# Contacts between a nanobody and a pyruvate:ferredoxin oxidoreductase core domain protein

The target was the pyruvate:ferredoxin oxidoreductase core domain-containing protein from Chloroflexota.

Target sequence: MGIIASGSADPAVQEARDLLAKQGIKTDYLRIRSLPFDTEVEDFLKKHEQLVVLDINRDGQLNQLLTMTYPVYSEKTTSLAHLDGLPLNAKWVETHILSLVEVK

Starting nanobody, numbered sequentially along the chain: QVQLQESGGGLVQAGGSLRLSCAASGGIDSDAPMGWFRQAPGKEREFVAASGWSSRFTYYADSVRGRFTISRDNAKNTVYLEMNSLKPEDTAVYYCAAIDSYLTNLRRPKFYDFWGQGTQVTVSS

Folding the sequences together gives this model.
Amino acid sequence: MGIIASGSADPAVQEARDLLAKQGIKTDYLRIRSLPFDTEVEDFLKKHEQLVVLDINRDGQLNQLLTMTYPVYSEKTTSLAHLDGLPLNAKWVETHILSLVEVK
Amino acid sequence: QVQLQESGGGLVQAGGSLRLSCAASGGIDSDAPMGWFRQAPGKEREFVAASGWSSRFTYYADSVRGRFTISRDNAKNTVYLEMNSLKPEDTAVYYCAAIDSYLTNLRRPKFYDFWGQGTQVTVSS
């Protein structure tokens, strides 16, 4: 499982990864800091069978940019968008990643 | 209870055009992601086109890109599929679908929470 997020989501993602690891779910994490995307972004997309892109906006703008730039990976890339106006927290991230694992 | 109703299907000659409509009712968010899938006899349901949140982004299967256009009228809670340059291989039951979740993958049927009953499109040679 690969997790992709921007800087504002970083603290919640780091804690959620610890929670997921305690449940035996291994994750890798790529933090996007700038545009345009560099080659490590494509390498990360390629090496994972399943990806989740965490966005803090309804439109999933980071996921849209990734799938427009690298359309070959779009089917394995799932958007998780935080829509509710509350502060992003690790439990929310963990809960939705667990739900995604159960779809598979 | 969310309901999706497709209309606009029918019989058309190759090279022709059709416009499908899908009206949503029953409490779904007016800008929720919506998409079109199709299923030919003996085949799996396949992705055709989708509109993400608020209609800002549209997505197409390679087999229909440049021929089909998805559009949306949020005031009517209706999504459209304008199909041009139709081919016999476009013959299928076309399904409208919608997502009501924080997790979205617009190309995969398993991520769609609500489905219409389908409308038949038949393209004769």

Every structure and every statement about binding below was computed from predicted models; nothing was measured in the laboratory.

## CDR2 and the hydrophobic contacts of CDR3

The first step combined two substitutions, p.Phe57Asn + p.Arg108Tyr. With them, the predicted association of the binder with the target seemed to deteriorate greatly, and the working design was kept. Phe57, in CDR2, had lain against target Gln64 and Met68, while Arg108, in CDR3, had contacted target Glu75. The model of the variant placed neither new residue reliably. Tyr108 lacked the positive charge that suited Glu75, which may have contributed, but the two changes could not be separated.

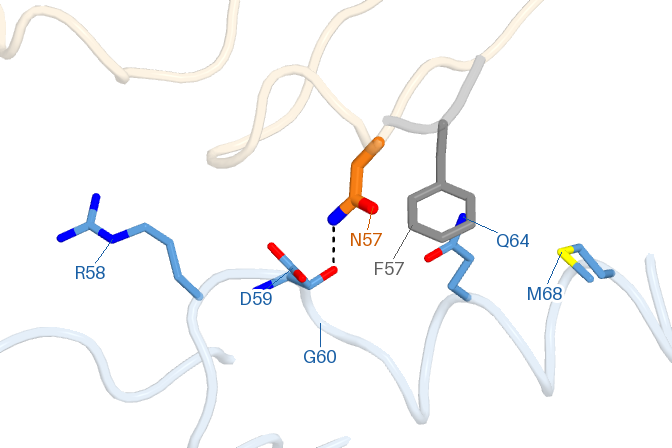
Close-up of p.Phe57Asn, with the old side chain in gray, the new one in orange and target residues, including Gln64 and Met68, in blue. Here and below, any dashes link polar atoms that lie close in one sampled model; the text goes by what most predictions agree on, which may be fewer bonds.

The next step tested p.Leu103Tyr alone. Predicted binding strength for this variant seemed far lower than for the working design, which stayed as it was. Leu103, in CDR3, had made hydrophobic contacts with target Thr78, Leu80 and Leu100. Tyr103 had no dependable placement. Its larger, partly polar side chain was perhaps hard to accommodate in this setting, although the contacts did not show why.

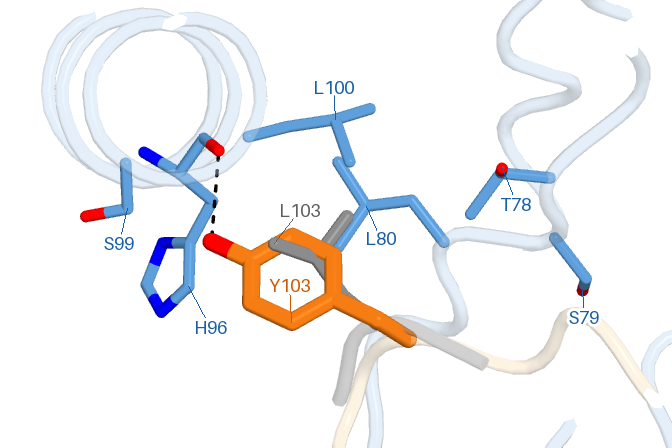
Close-up of p.Leu103Tyr with target residues Thr78, Leu80 and Leu100.

The following step paired p.Tyr102Phe + p.Leu103Ala. What the pair produced, where the target was concerned, was much weaker predicted binding, and neither substitution was retained. Tyr102 had contacted target Leu83, Trp92 and His96, and its backbone had hydrogen-bonded to that of Ala81. Leu103 had covered Thr78, Leu80 and Leu100. The modelled interface became unreliable at both positions. Alanine offered much less hydrophobic surface than leucine, a plausible contributor, but the share due to Phe102 remained unknown.

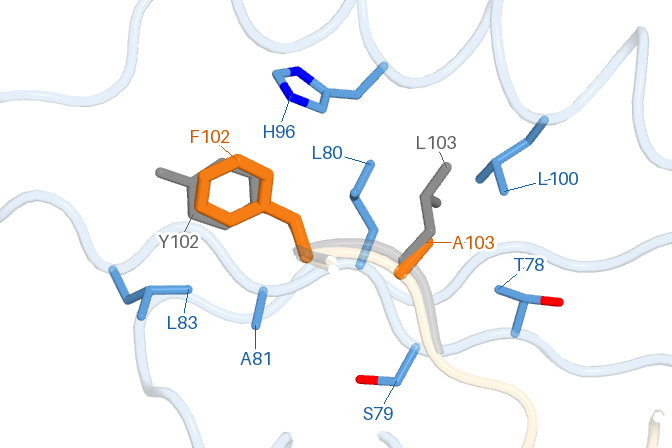
Close-up of p.Tyr102Phe + p.Leu103Ala with target residues Ala81, Leu83, His96 and Leu100.

## CDR1 and the polar and nonpolar sides of CDR3

Here the substitutions were p.Asp29Ser + p.Asn105Pro. With both in place, the association was predicted to deteriorate severely, so the working design did not change. Asp29, in CDR1, had formed a salt bridge with target Arg58. Asn105, in CDR3, had used its side chain to hydrogen-bond to the backbone of Glu75 and Thr77 and to Thr78. Neither replacement was positioned with confidence. Proline could not supply the amide side chain's hydrogen bonds, which may have mattered, though serine also removed a charge.

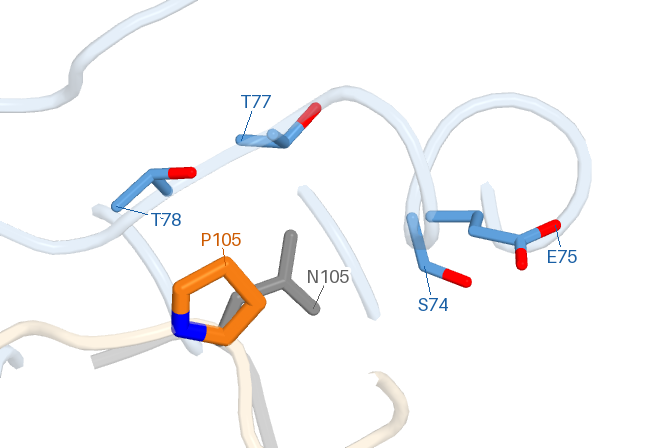
Close-up of p.Asn105Pro, laid onto the earlier design's pose, with target residues Glu75, Thr77 and Thr78.

Position 103 was then revisited with p.Leu103Thr. Predicted binding strength for the variant seemed far below that of the working design, and leucine was kept. The contacts at stake were again those with target Thr78, Leu80 and Leu100, and no trustworthy pose replaced them. Threonine is smaller and more polar than leucine, so it probably matched these largely nonpolar surroundings poorly.

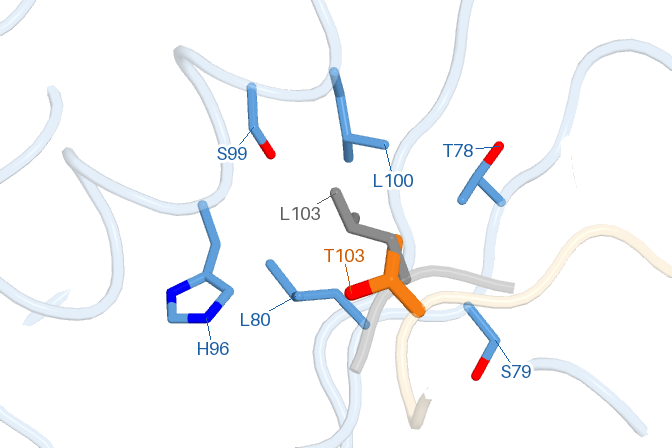
Close-up of p.Leu103Thr with target residues Thr78, Leu80 and Leu100.

The next step joined p.Leu103Arg + p.Phe111Thr. The outcome for the target was much weaker predicted binding, and both original residues stayed. Phe111, also in CDR3, had contacted target Thr78, Leu100 and Val103, partly sharing its surroundings with Leu103. The model gave no convincing arrangement for either new side chain. Together the substitutions put a charge and a small polar group where two hydrophobic side chains had been, a likely but undivided cause.

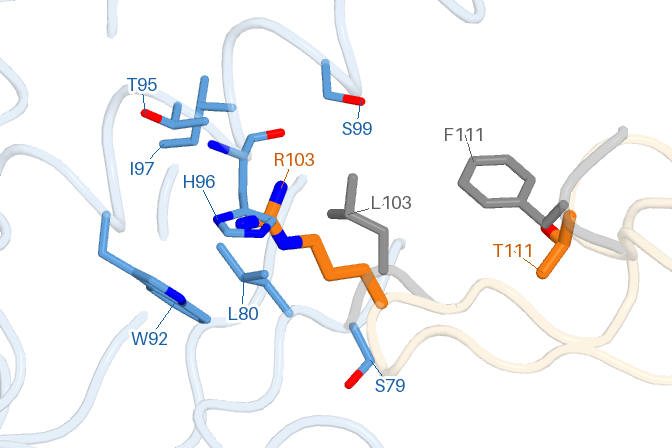
Close-up of p.Leu103Arg + p.Phe111Thr, laid onto the earlier design's pose, with target residues Leu80, His96 and Ser99.

In CDR1, p.Asp29Leu was tested by itself. The predicted association with the target seemed to hold, at about the same level, and the working design still carried Asp29. Leucine could not form the salt bridge with target Arg58 and made no stable contact of its own. The modelled interface therefore seemed able to do without this one charge pair, perhaps because Asp31 also paired with Arg58 in the starting design.

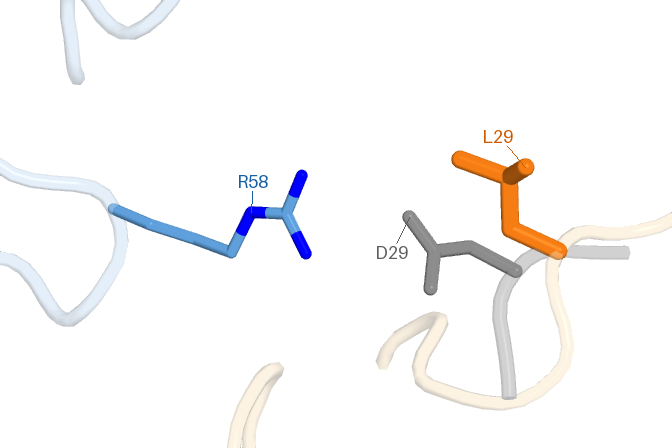
Close-up of p.Asp29Leu with target residue Arg58.

## The Ala81 and His96 region beside CDR3

This step brought together p.Ser54Lys + p.Tyr102Ser. Computed binding strength seemed level with that of the working design, which was not updated. In CDR2, Ser54 had hydrogen-bonded to target Asp59, whereas Lys54 made only slight contact with it. Ser102 gave up the contacts with target Leu83, Trp92 and His96 but kept the backbone pairing with Ala81. That retained pairing, which did not depend on the side chain, may have helped to preserve the pose.

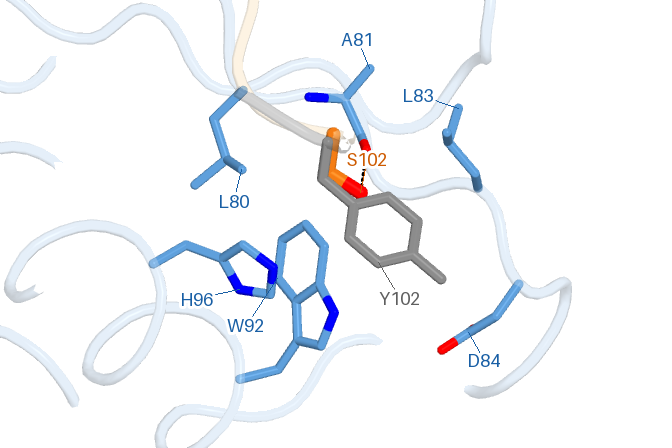
Close-up of p.Tyr102Ser with target residues Ala81, Leu83, Trp92 and His96.

The same stretch of CDR3 was changed again with p.Tyr102Ile + p.Leu103Tyr. Together they were expected to give far tighter binding, and both were carried into the working design. Ile102 contacted target Leu80, Ala81, Trp92 and His96 and kept the backbone hydrogen bond to Ala81. Tyr103 held the contacts with Thr78, Leu80 and Leu100, added His96, and hydrogen-bonded to the backbone of His96. Since Tyr103 had fared badly beside Tyr102, the gain appeared to depend on the pairing; a smaller neighbor may have made room for it. Ile102 was not tested alone.

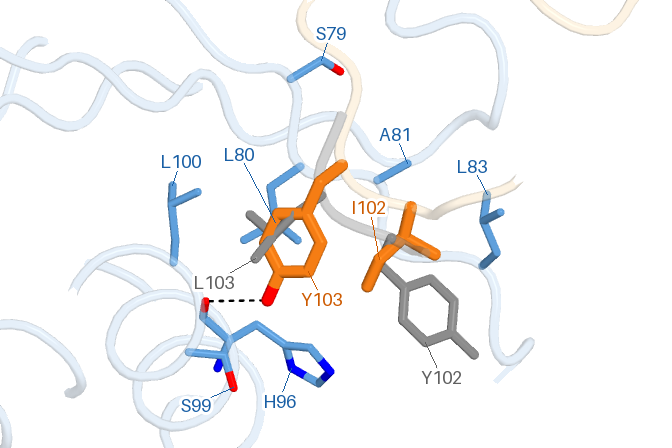
Close-up of p.Tyr102Ile + p.Leu103Tyr with target residues Leu80, Ala81, His96 and Leu100.

## The Glu75 edge and the Leu100 contacts

From this new working design, p.Asn105Ala + p.Arg108Ile were introduced. With them, the predicted association seemed to deteriorate greatly, and neither was kept. Asn105 had hydrogen-bonded to the backbone of target Glu75 and Thr77 and to Thr78, and Arg108 had contacted Glu75. Both new residues lacked a credible placement. Alanine could not make the side-chain hydrogen bonds and isoleucine had no charge to offer Glu75, so either loss might have contributed.

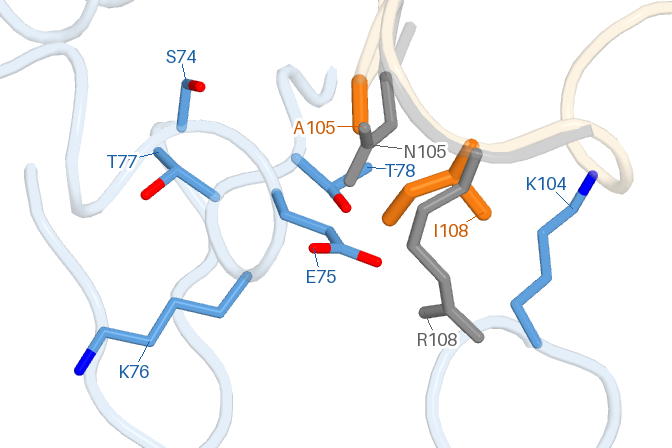
Close-up of p.Asn105Ala + p.Arg108Ile, laid onto the earlier design's pose, with target residues Glu75, Thr77 and Thr78.

The next pair was p.Tyr103Asp + p.Arg108Ser. Modelled binding strength seemed far lower than for the working design, which kept Tyr103 and Arg108. The tyrosine had spanned target Thr78, Leu80, His96 and Leu100, while the arginine had again lain against Glu75. No well-defined pose emerged for the replacements. Aspartate placed a small negative charge among mostly nonpolar contacts, a probable handicap, but the serine substitution was not isolated.

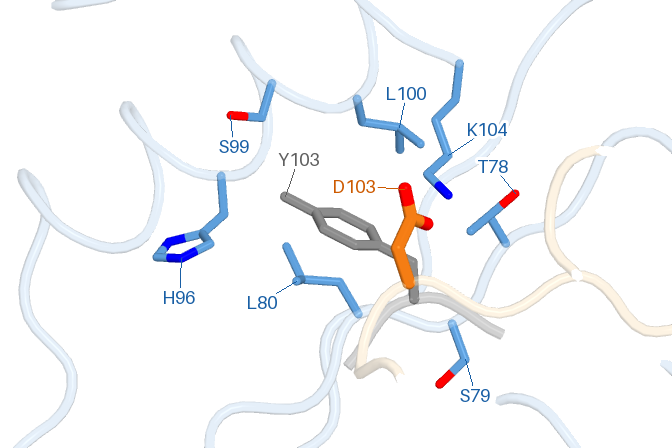
Close-up of p.Tyr103Asp + p.Arg108Ser's change at position 103, laid onto the earlier design's pose, with target residues Leu80, His96 and Leu100.

At position 111, p.Phe111Ile was made alone. It led to much weaker predicted binding, and phenylalanine remained. In the working design Phe111 had contacted target Thr78 and Leu100; Ile111 had no secure position in the model. Because isoleucine is also hydrophobic, the result suggested that the size or aromatic character of phenylalanine mattered here.

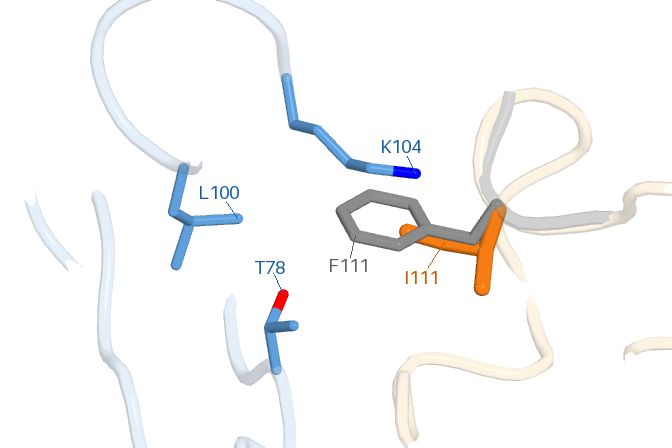
Close-up of p.Phe111Ile, laid onto the earlier design's pose, with target residues Thr78 and Leu100.

The step after that combined p.Thr104Leu + p.Asn105Gln. With this pair, the association was predicted to deteriorate, clearly but less drastically than in the preceding step, and the working design stood. Leu104 preserved the backbone hydrogen bond to target Ser79. Gln105 kept side-chain hydrogen bonds to the backbone of Glu75 and Thr77 and added one to that of Ser74, but lost the one to Thr78. Phe57 also lost its contact with Met68. These modest differences did not clearly explain the decline.

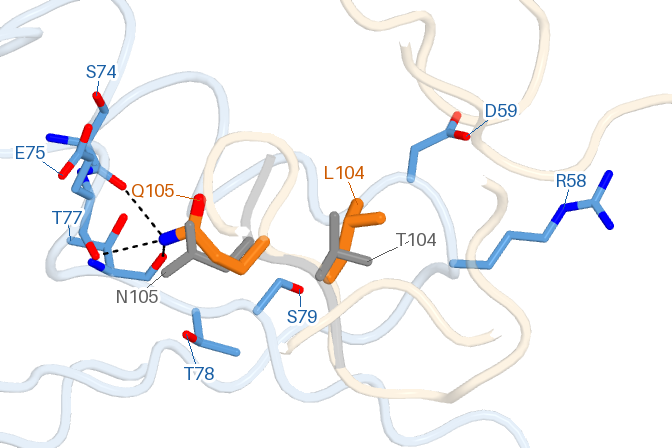
Close-up of p.Thr104Leu + p.Asn105Gln with target residues Glu75, Thr77, Thr78 and Ser79.

## CDR2 near Met68 and the charged flanks of CDR3

Two loops were altered at once by p.Tyr59Phe + p.Ile102Thr. Estimated binding strength seemed far lower than for the working design, and both substitutions were dropped. Tyr59, in CDR2, had contacted target Met68; Ile102 had contacted Leu80, Ala81, Trp92 and His96. Neither replacement was modelled with confidence. Threonine is less hydrophobic than isoleucine, but Ser102 had been tolerated in the earlier background, so polarity alone was a weak explanation.

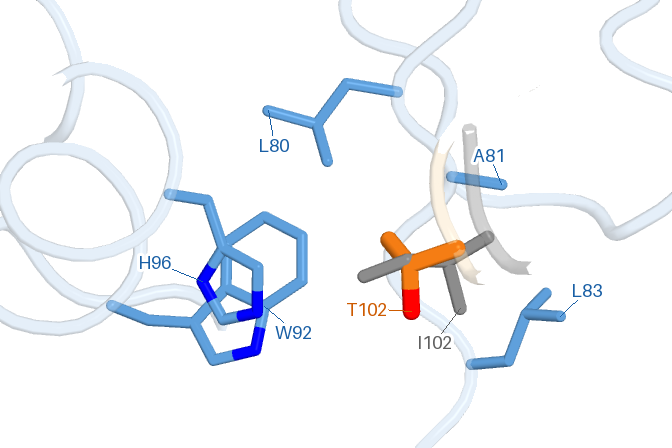
Close-up of p.Ile102Thr with target residues Leu80, Ala81, Trp92 and His96.

The next step paired p.Tyr103Glu + p.Lys110Asp. Where the target was concerned, the computed result was much weaker binding, and the working design was unaltered. Tyr103 had made the contacts described above, and the Lys110 side chain had hydrogen-bonded to the backbone of target Val103. The variant had no reliable pose at either site. A negative charge probably suited the nonpolar surroundings of position 103 poorly, though the loss of Lys110 could also have counted.

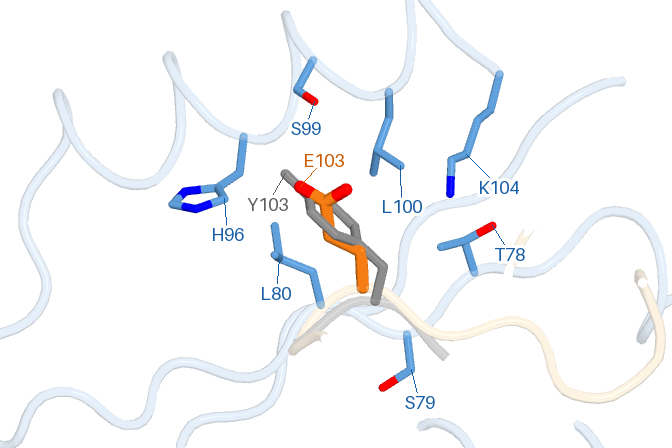
Close-up of p.Tyr103Glu with target residues Leu80, His96 and Leu100.

In CDR2, p.Phe57Gly was introduced alone. With it, the predicted association with the target seemed to improve, by a clear margin, and Gly57 entered the working design. The contacts of Phe57 with target Gln64 and Met68 all but vanished. Elsewhere, Ser54 gained hydrogen bonds to Arg58 and Asp59, and Arg56 gained a salt bridge with Asp59, while the side-chain hydrogen bonds of Trp53 to the backbone of Arg58 and of Tyr103 to that of His96 were lost. Removing the bulky ring may have let neighboring CDR2 residues engage the target's charged loop.

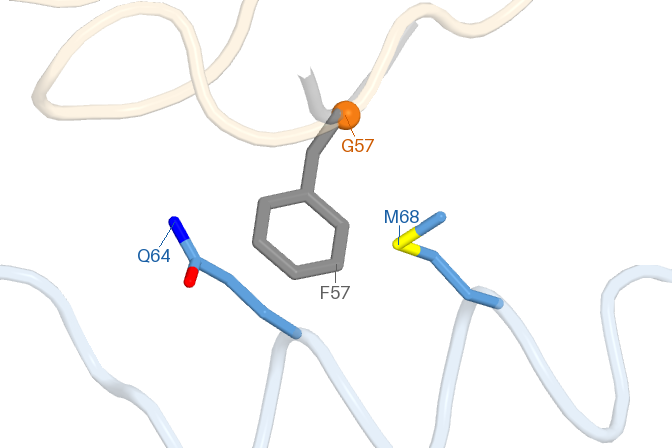
Close-up of p.Phe57Gly with target residues Gln64 and Met68.

The substitutions p.Trp53Asp + p.Arg107Asn were then combined. Predicted binding strength seemed far lower than for the working design, which retained Trp53 and Arg107. Trp53, in CDR2, had contacted target Arg58 and Asp59, and its backbone had hydrogen-bonded to Gln64. Arg107, in CDR3, had hydrogen-bonded to Ser74 and lain against Glu75. Neither new residue was placed securely. Losing arginine's positive charge near Glu75 and adding aspartate near Asp59 were both unfavorable on charge grounds, but their effects were not separated.

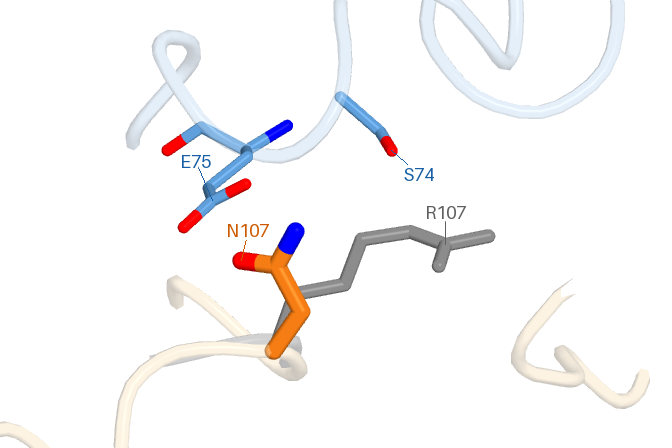
Close-up of p.Arg107Asn, laid onto the earlier design's pose, with target residues Ser74 and Glu75.

The best design overall was therefore the one carrying p.Phe57Gly + p.Tyr102Ile + p.Leu103Tyr, with predicted binding far stronger than that of the starting nanobody.

Final nanobody sequence: QVQLQESGGGLVQAGGSLRLSCAASGGIDSDAPMGWFRQAPGKEREFVAASGWSSRGTYYADSVRGRFTISRDNAKNTVYLEMNSLKPEDTAVYYCAAIDSIYTNLRRPKFYDFWGQGTQVTVSS

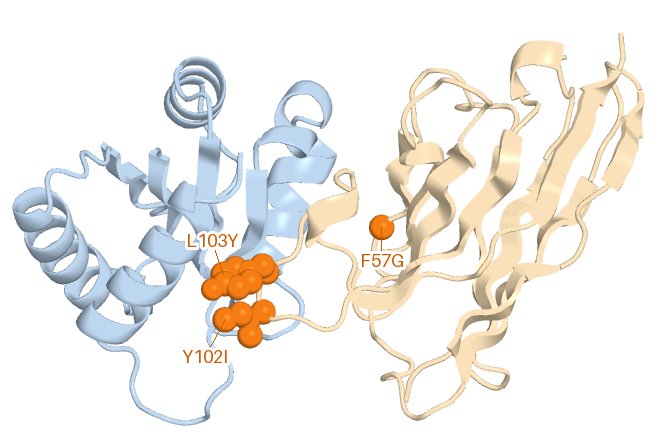
The whole final complex, with the target in pale blue, the binder in pale orange and the side chains that differ from the start as orange spheres.

## What this target wants from a binder

The predictions favored a CDR3 that covers target Leu80, His96 and Leu100 with hydrophobic and aromatic side chains. At binder position 103, tyrosine worked best with isoleucine at 102; leucine served beside the original tyrosine. Threonine alone failed there, and alanine, arginine, aspartate and glutamate failed in combinations. Position 102 was more ambiguous, since serine was tolerated in one pair and threonine was not in another. Position 111 favored phenylalanine, and even isoleucine was a poor substitute.

Asparagine at 105 suited the strand edge around target Glu75, Thr77 and Thr78, although every test of it included a second change. Arginines at 107 and 108 matched the charge of Glu75, and replacing either is best avoided until tested singly. The same caution applies to Trp53, Tyr59 and Lys110.

In CDR2, the predictions favored glycine over phenylalanine at 57, with Ser54 and Arg56 free to meet target Arg58 and Asp59. In CDR1, Asp29 appeared dispensable on its own. Above all, neighboring positions are best varied together: tyrosine at 103 was predicted to be harmful in one setting and part of the largest gain in another.